Mutating a nanobody against a bacterial GIY-YIG domain-containing protein

The target is a bacterial GIY-YIG domain-containing protein: MERGGWTYIMTNKPRGVLYIGVTAHLAARVAQHREGLGSAFCRRYNLQRLVLAEPHSSIEEAIAREKALKAWKRAWKVALIEKVNPCWHDLADDIGLAS

The starting nanobody, numbered sequentially along its chain, is: QVQLQESGGGLVQPGGSLRLSCAASGFTSSSNIMSWVRQAPGEGREWVSTIYARIGITYYADSVEGRFTIARDNVKNTLYLLMDSLKSDDTAVYYCARQVLTVGGPDYVYWGQGTQVTVSS

Backbone model:
Amino acid sequence: MERGGWTYIMTNKPRGVLYIGVTAHLAARVAQHREGLGSAFCRRYNLQRLVLAEPHSSIEEAIAREKALKAWKRAWKVALIEKVNPCWHDLADDIGLAS
Amino acid sequence: QVQLQESGGGLVQPGGSLRLSCAASGFTSSSNIMSWVRQAPGEGREWVSTIYARIGITYYADSVEGRFTIARDNVKNTLYLLMDSLKSDDTAVYYCARQVLTVGGPDYVYWGQGTQVTVSS
Repeated sequence: MERGGWTYIMTNKPRGVLYIGVTAHLAARVAQHREGLGSAFCRRYNLQRLVLAEPHSSIEEAIAREKALKAWKRAWKVALIEKVNPCWHDLADDIGLAS
Repeated sequence: QVQLQESGGGLVQPGGSLRLSCAASGFTSSSNIMSWVRQAPGEGREWVSTIYARIGITYYADSVEGRFTIARDNVKNTLYLLMDSLKSDDTAVYYCARQVLTVGGPDYVYWGQGTQVTVSS
């Protein structure tokens, strides 16, 4: 929470291209992605939707989760997103980033 | 301005259930991340659950998933934690928290005063 971290997933559209990231400062990091400053991969595929944002008590836990998710099959990542966010809502509005 | 007040804690036997409430006031519509955090005797704070209150997306710590449910009543502006299948390890002070994330400045967390949950046979 105060010293925590976030494991998050960016996409371009429902069931689209997925980018998995980790950060201590979610709103700032998502803003970077949306301006094309976050990663070359996100810029290449125009990944601007935040569809999963898992809080963790520590950044170490968030990193471990990010590594685990990166090793998952795509179908498992899609299933995870649809379990918690079945409509693929862009969470940027809900973390304080107005579009 | 922002005020959070927890209630509903108490003494319960293992396997029992409780519902915690957090009455919230002074919030604007831009503040959608609400959480429960607990602190057991002699330990640090442990995140329990988070809800994105506007759209109802929820996350749970592994230690409570399947047993606890976070929910919000938007009309009453009240956050709930429904706790089932309680264990002695769940004994703690439970805090309601609201996070405000920022792009260019520090992130903020607003805390309630806490409510005690004791699970004892």

All structures and binding effects here are computed predictions that still need testing by experiment.

Round 1. What do the binder mutations Asn32Asp in CDR1 and Arg54Tyr in CDR2 do?

Result: Predicted binding is greatly reduced, and the complex cannot be placed reliably. Originally, Arg54 forms a salt bridge with target Asp94, which Asn32 grazes. Removing a positive charge and adding a negative one beside that acid probably creates repulsion.

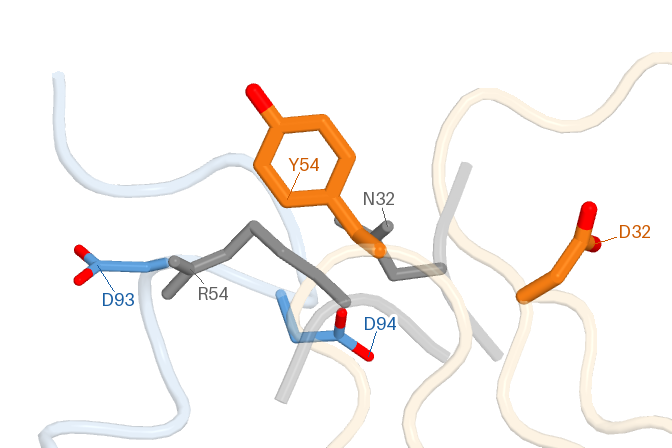
Arg54Tyr and Asn32Asp near target Asp93 and Asp94, with old side chains gray, new ones orange and target residues blue. Each close-up shows one of several predicted models, with close polar atoms joined by dashes; the discussion ignores those that don't recur across predictions.

Round 2. How does the starting design take Tyr52Arg and Ile55Leu in CDR2, with Val103Leu in CDR3?

Result: Predicted binding is again sharply reduced, with no dependable structure to inspect. Beforehand, Tyr52 hydrogen-bonds to the backbone of target Ala53, Ile55 rests on target Leu91 and Asp94, and Val103 meets target Ala27 and Ala31. Disturbing any of these could be responsible.

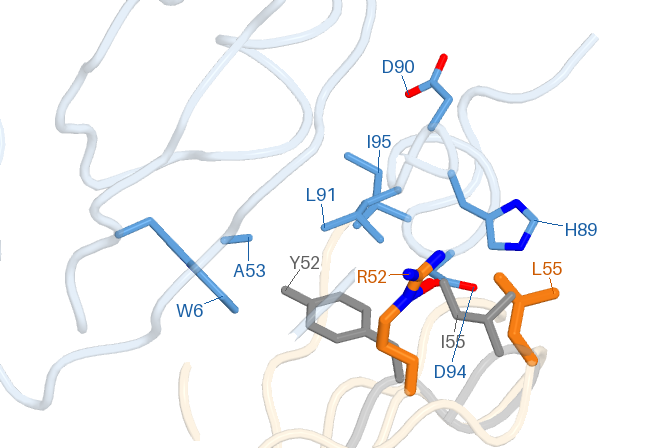
Tyr52Arg and Ile55Leu, with target residues including Trp6, Ala53, Leu91 and Asp94.

Round 3. What about Ile57Val in CDR2 and Gln99Phe in CDR3?

Result: The pair greatly reduces predicted binding. Residue 57 trades target Val84 and Asn85 for Leu91, while residue 99 keeps target Trp6 but leaves Met1. The whole binder shifts, costing its framework residue Trp47 a backbone hydrogen bond to target Ser57. The bulky phenylalanine may be hard to accommodate.

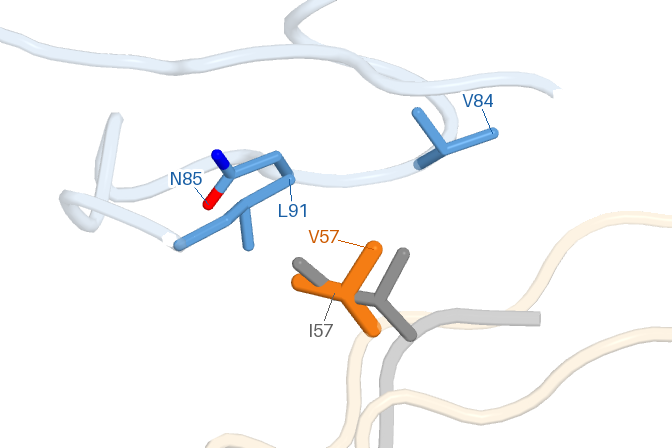
Ile57Val beside target Val84, Asn85 and Leu91.

Round 4. What happens when Ile57Val is paired with Ile55Thr?

Result: Predicted binding is improved, and both mutations enter the running best. Thr55 keeps isoleucine's contacts with target Leu91 and Asp94, adds His89, and hydrogen-bonds to Asp94 through both backbone and side chain. Threonine seems well suited here, offering a hydroxyl to the acid and a methyl to the leucine. Val57 now reaches target Leu91 without giving up Val84 or Asn85.

Elsewhere, binder Tyr52 and Ser30 gain hydrogen bonds to target Trp6 and Gly96, respectively. Binder Arg54 loses its salt bridge, which therefore appears dispensable.

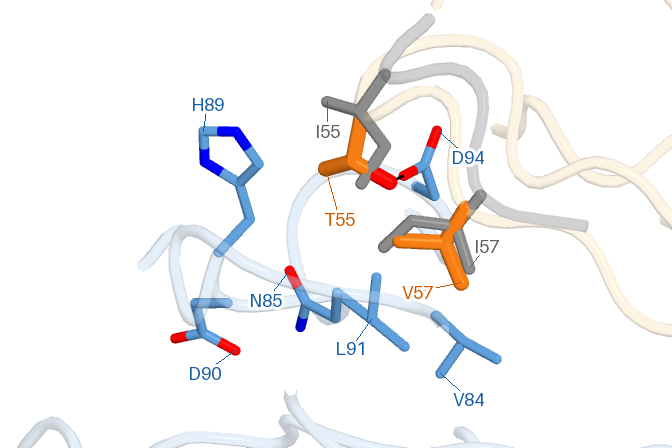
Ile55Thr and Ile57Val, with target residues including Val84, His89, Leu91 and Asp94.

Round 5. How do Asn32His and Ile33Val in CDR1 fare with Thr58Met in CDR2?

Result: They leave predicted binding much reduced. His32 loses the backbone hydrogen bond and packing that Asn32 has with target Asp94 in the running best. Shortening residue 33 loosens its contact with target Ile95, and residue 58 loses its faint touch on target Val84. The recently gained bonds to target Gly96 and Trp6 also disappear, suggesting a wider disturbance.

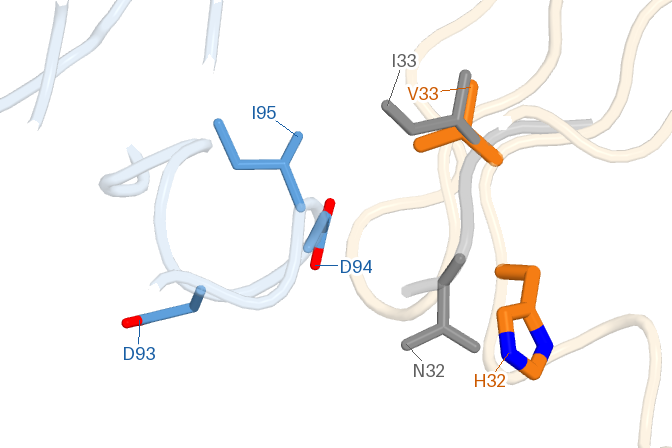
Ile33Val and Asn32His near target Asp93, Asp94 and Ile95.

Round 6. What follows from Tyr52Phe and Ala53Gly in CDR2, plus Leu101Phe in CDR3?

Result: Predicted binding is reduced. Without its hydroxyl, residue 52 cannot hydrogen-bond to target Trp6 or the backbone of target Ala53, a plausible cost despite a new contact with Leu91. Binder Gly53 keeps its backbone bond to target Asp94. Phe101 touches the same target residues as leucine: Trp6, Leu26, Ala27 and Ile95.

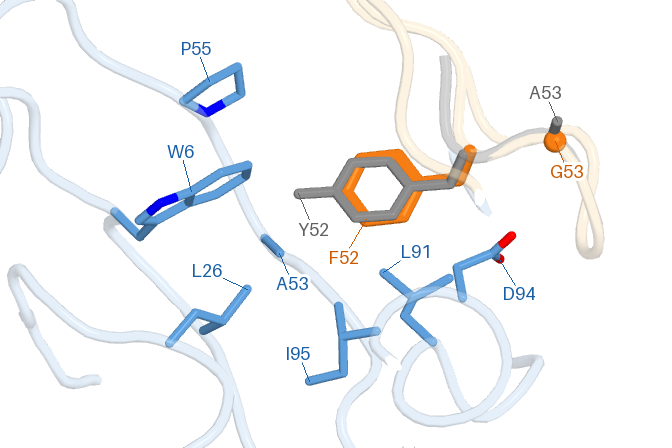
Tyr52Phe and Ala53Gly, with target residues including Trp6, Ala53 and Asp94.

Round 7. And Tyr52Phe with Leu101Phe, leaving binder Ala53 in place?

Result: Here too, predicted binding is reduced, so the loss does not require the glycine. Phe101 again preserves leucine's contacts. Phe52 lies against target Trp6, Ala53, Leu91 and Asp94, but extra packing apparently does not replace tyrosine's two hydrogen bonds.

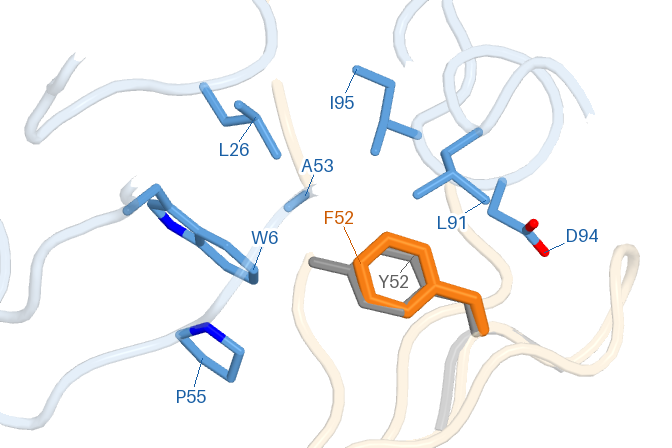
Tyr52Phe, with target residues including Trp6, Ala53, Leu91 and Asp94.

Round 8. What does Tyr52Phe do alongside the CDR3 mutations Gln99His and Thr102Asp?

Result: This combination reduces predicted binding. The same two hydrogen bonds are missing, and His99 only brushes target Trp6, where glutamine packs against it. Asp102, like threonine, scarcely reaches target Ala27 and Ala28. Three losses sharing Tyr52Phe point to the hydroxyl, although none tests it alone.

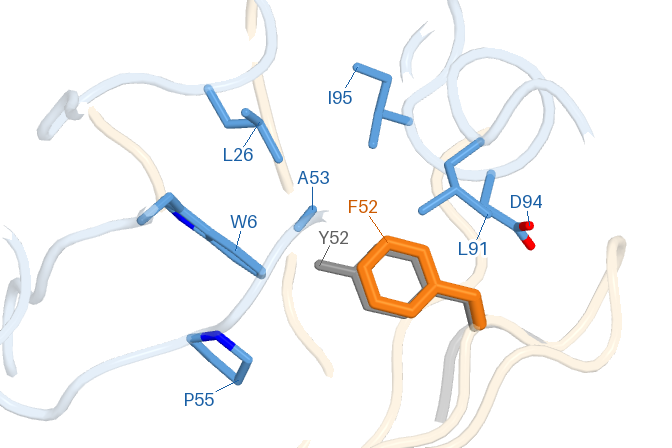
Tyr52Phe, with target residues including Trp6, Ala53 and Pro55.

Round 9. How about Leu101Phe with Thr102Ser?

Result: Predicted binding is strongly reduced. Neither position changes its target partners. Elsewhere, binder Ile33 gains contact with target Asp94, and binder Tyr52 loses its hydrogen bond to target Trp6. That bond may matter, but the contacts do not readily explain so large a drop.

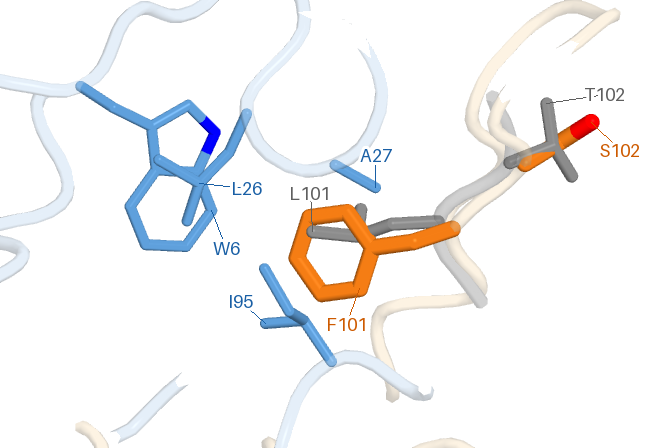
Leu101Phe and Thr102Ser near target Trp6, Leu26, Ala27 and Ile95.

Round 10. What comes of combining Ile33Val, Thr58Ile and Leu101Phe?

Result: Together they improve predicted binding, and all three join the running best. Residue 33 moves from target Ile95 to Asp94, Ile58 still only skims target Val84, and Phe101 covers the same hydrophobic patch as leucine.

These modest changes leave the gain unexplained. Val33 and Phe101 both appear in earlier losing combinations, a reminder that a group's outcome is no verdict on each member. Ile58 is the only newcomer, but it is not tested separately.

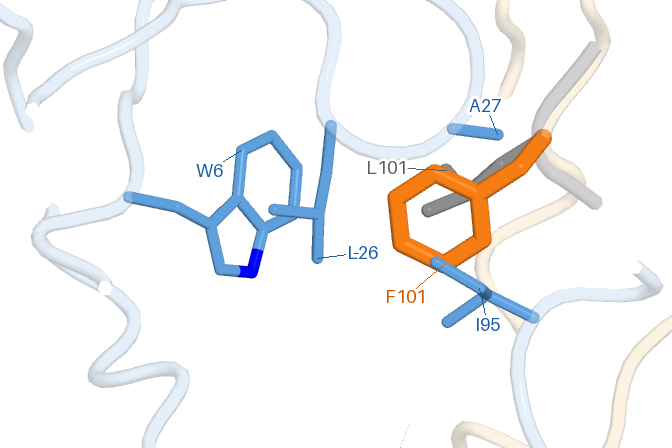
Leu101Phe beside target Trp6, Leu26, Ala27 and Ile95.

Round 11. What is the effect of Asn32Ser in CDR1 and Gly104Asp in CDR3?

Result: Predicted binding is improved, and both mutations are carried forward. Ser32 gives up asparagine's backbone hydrogen bond to target Asp94, and neither new residue touches the target consistently. The only added contact is between binder Tyr59 and target Leu52, so the benefit may be indirect, perhaps through loop shape.

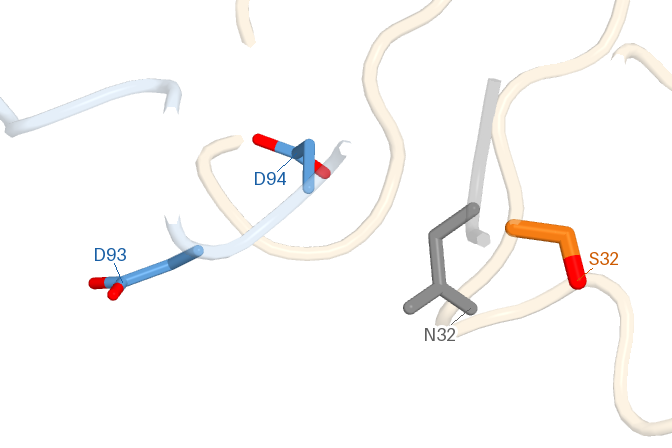
Asn32Ser near target Asp93 and Asp94.

Round 12. How does the running best respond to Thr55Ser and Phe101Val?

Result: Its predicted binding is reduced. Ser55 keeps both hydrogen bonds to target Asp94 but, lacking threonine's methyl, loses Leu91. Val101 holds target Ala27 and Ile95 but no longer reaches Trp6 or Leu26. The salt bridge from binder Glu65 to target Lys83 and the bond from binder Tyr52 to target Trp6 also go. New CDR1 hydrogen bonds to target Asp94 apparently cannot compensate.

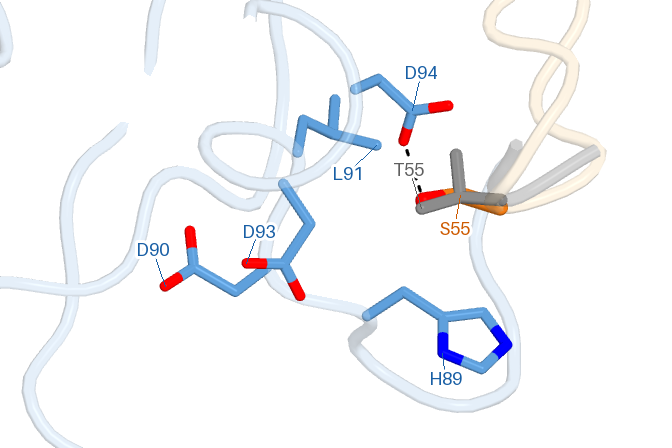
Thr55Ser, with target residues including His89, Leu91 and Asp94.

Round 13. What do Val33Ala, Phe101Leu and Thr102Val do together?

Result: Predicted binding is greatly reduced, and no reliable binding arrangement emerges. The mutations shrink the side chain resting on target Asp94 and the one covering the patch around target Trp6. Since Leu101 serves in earlier running bests, suspicion falls more on Ala33, Val102 or the combination.

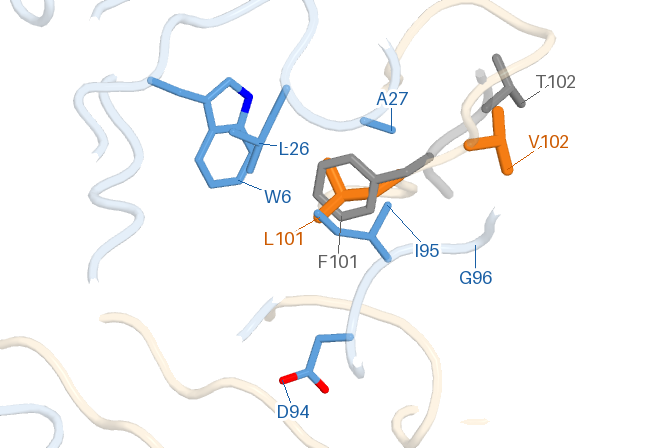
Phe101Leu and Thr102Val, with target residues including Trp6, Leu26, Ala27 and Ile95.

Round 14. What about Tyr52Trp and Tyr59Arg, both in CDR2?

Result: The two sharply reduce predicted binding. Trp52 touches more of the target but lacks tyrosine's hydrogen bonds. Tyr59 lies along the target strand from Leu52 to Pro55, bonding to the backbone of Ala53, and arginine surrenders most of this. It gains a salt bridge to target Glu54 but sits near the positive target Arg65, which may offset the attraction.

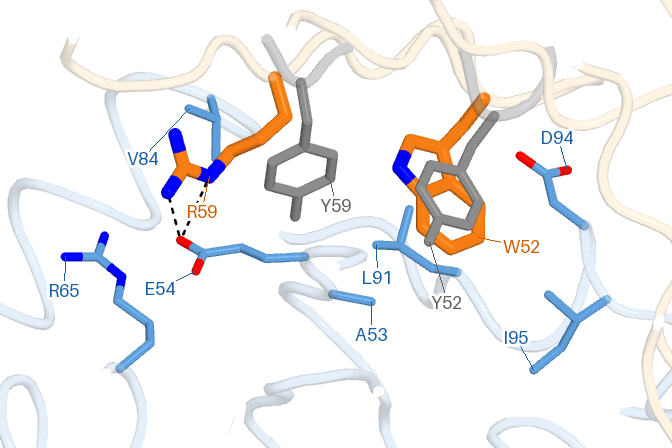
Tyr52Trp and Tyr59Arg, with target residues including Ala53, Glu54, Arg65 and Asp94.

Round 15. How do the binder mutations Ala53Ser and Thr102Ser fare?

Result: Predicted binding is essentially unchanged, and neither is kept. Binder residue 53 bonds to target Asp94 through its backbone, which serine can do as well as alanine. Residue 102 stays at the fringe of target Ala27 and Ala28. Both positions seem to tolerate these small swaps in this background.

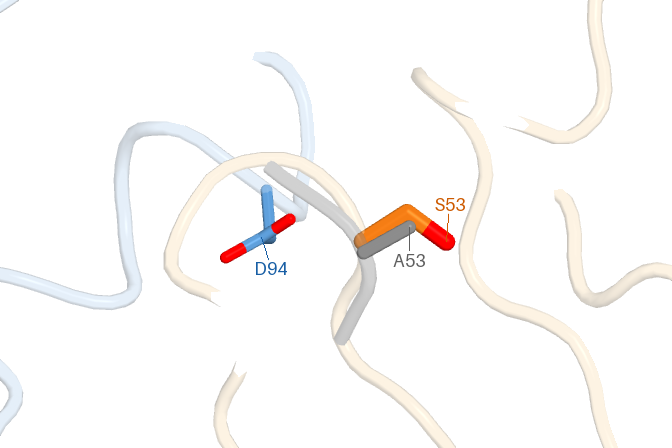
Ala53Ser beside target Asp94.

Round 16. What happens with Val33Ile, Val57Gly and the CDR3 mutation Val109Phe?

Result: Predicted binding ends up far reduced. Val57 nestles against target Val84, Asn85 and Leu91, whereas glycine, with no side chain, hardly reaches even Val84. Nearby, binder Tyr52 and Ala53 each lose a hydrogen bond, and Thr55 loses target Leu91, suggesting that valine helps seat CDR2. Ile33 still meets target Asp94, and residue 109 exchanges a glancing contact with target Met1 for packing against Glu2.

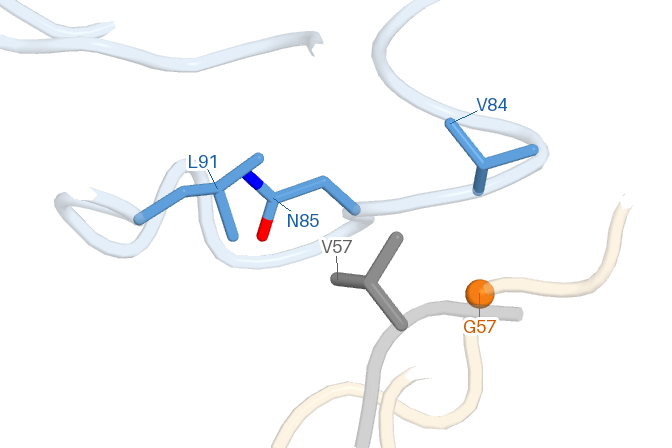
Val57Gly beside target Val84, Asn85 and Leu91.

Round 17. And Val57Gly combined with Arg54Tyr?

Result: Once more, predicted binding is greatly reduced. Tyr54 retains arginine's backbone bond to target Asp94 and adds packing against Asp93 and Asp94. However, Gly57 sheds the same contacts as before, and binder Tyr52 again loses its bond to target Trp6. The shared glycine is the likeliest cause.

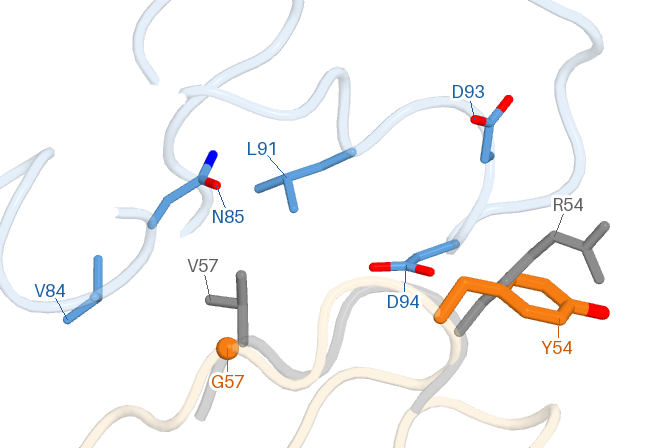
Arg54Tyr and Val57Gly near target Val84, Asn85, Leu91, Asp93 and Asp94.

Round 18. What is the effect of Tyr52Arg, Arg54Gly and Tyr59Arg?

Result: Predicted binding is heavily reduced, and the binder's placement becomes too uncertain to read new contacts. Both tyrosines that bond to the backbone of target Ala53 are gone. Flexible, charged arginines are probably poor substitutes for those rings, and glycine may loosen the loop further.

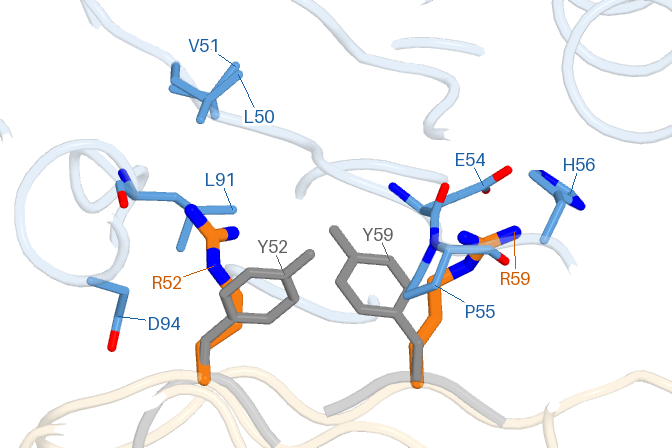
Tyr59Arg and Tyr52Arg laid onto the earlier design's pose, with target residues including Glu54, Pro55, Leu91 and Asp94.

The best design overall comes from round 11 and carries Asn32Ser, Ile33Val, Ile55Thr, Ile57Val, Thr58Ile, Leu101Phe and Gly104Asp. Its predicted binding is greatly improved over the start, and its interface is modelled with confidence.

Its sequence is: QVQLQESGGGLVQPGGSLRLSCAASGFTSSSSVMSWVRQAPGEGREWVSTIYARTGVIYYADSVEGRFTIARDNVKNTLYLLMDSLKSDDTAVYYCARQVFTVDGPDYVYWGQGTQVTVSS

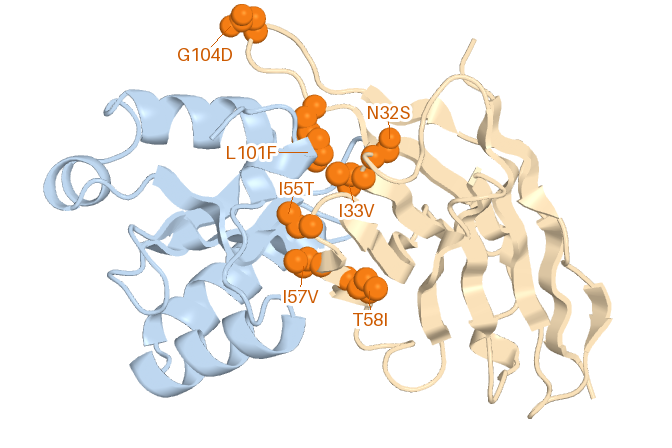
The final complex, with the target pale blue, the binder pale orange and side chains that differ from the start as orange spheres.

The predictions favor a binder whose CDR2 combines hydrogen bonds with close packing. That means tyrosines at 52 and 59 to engage the target strand around Ala53, threonine at 55 to meet both target Asp94 and Leu91, and a compact hydrophobic valine at 57 against target Val84, Asn85 and Leu91. Binder residues 53 and 54 hold target Asp94 through their backbones, with no salt bridge required, while binder Val33 rests against it.

In CDR3, they favor a sizeable hydrophobic side chain at 101 for the patch of target Trp6, Leu26, Ala27 and Ile95, flanked by binder Gln99 and Val103. The framework contributes too, with Trp47 and Thr50 on target Pro55 and Glu65 paired with target Lys83.

They disfavor replacing either tyrosine, glycine at 57, and a ring at 99. Combinations that trim 55 to serine and 101 to valine, or put an acid at 32 near target Asp94, also fare poorly. Because every round changes several residues, these preferences are inferences from combinations.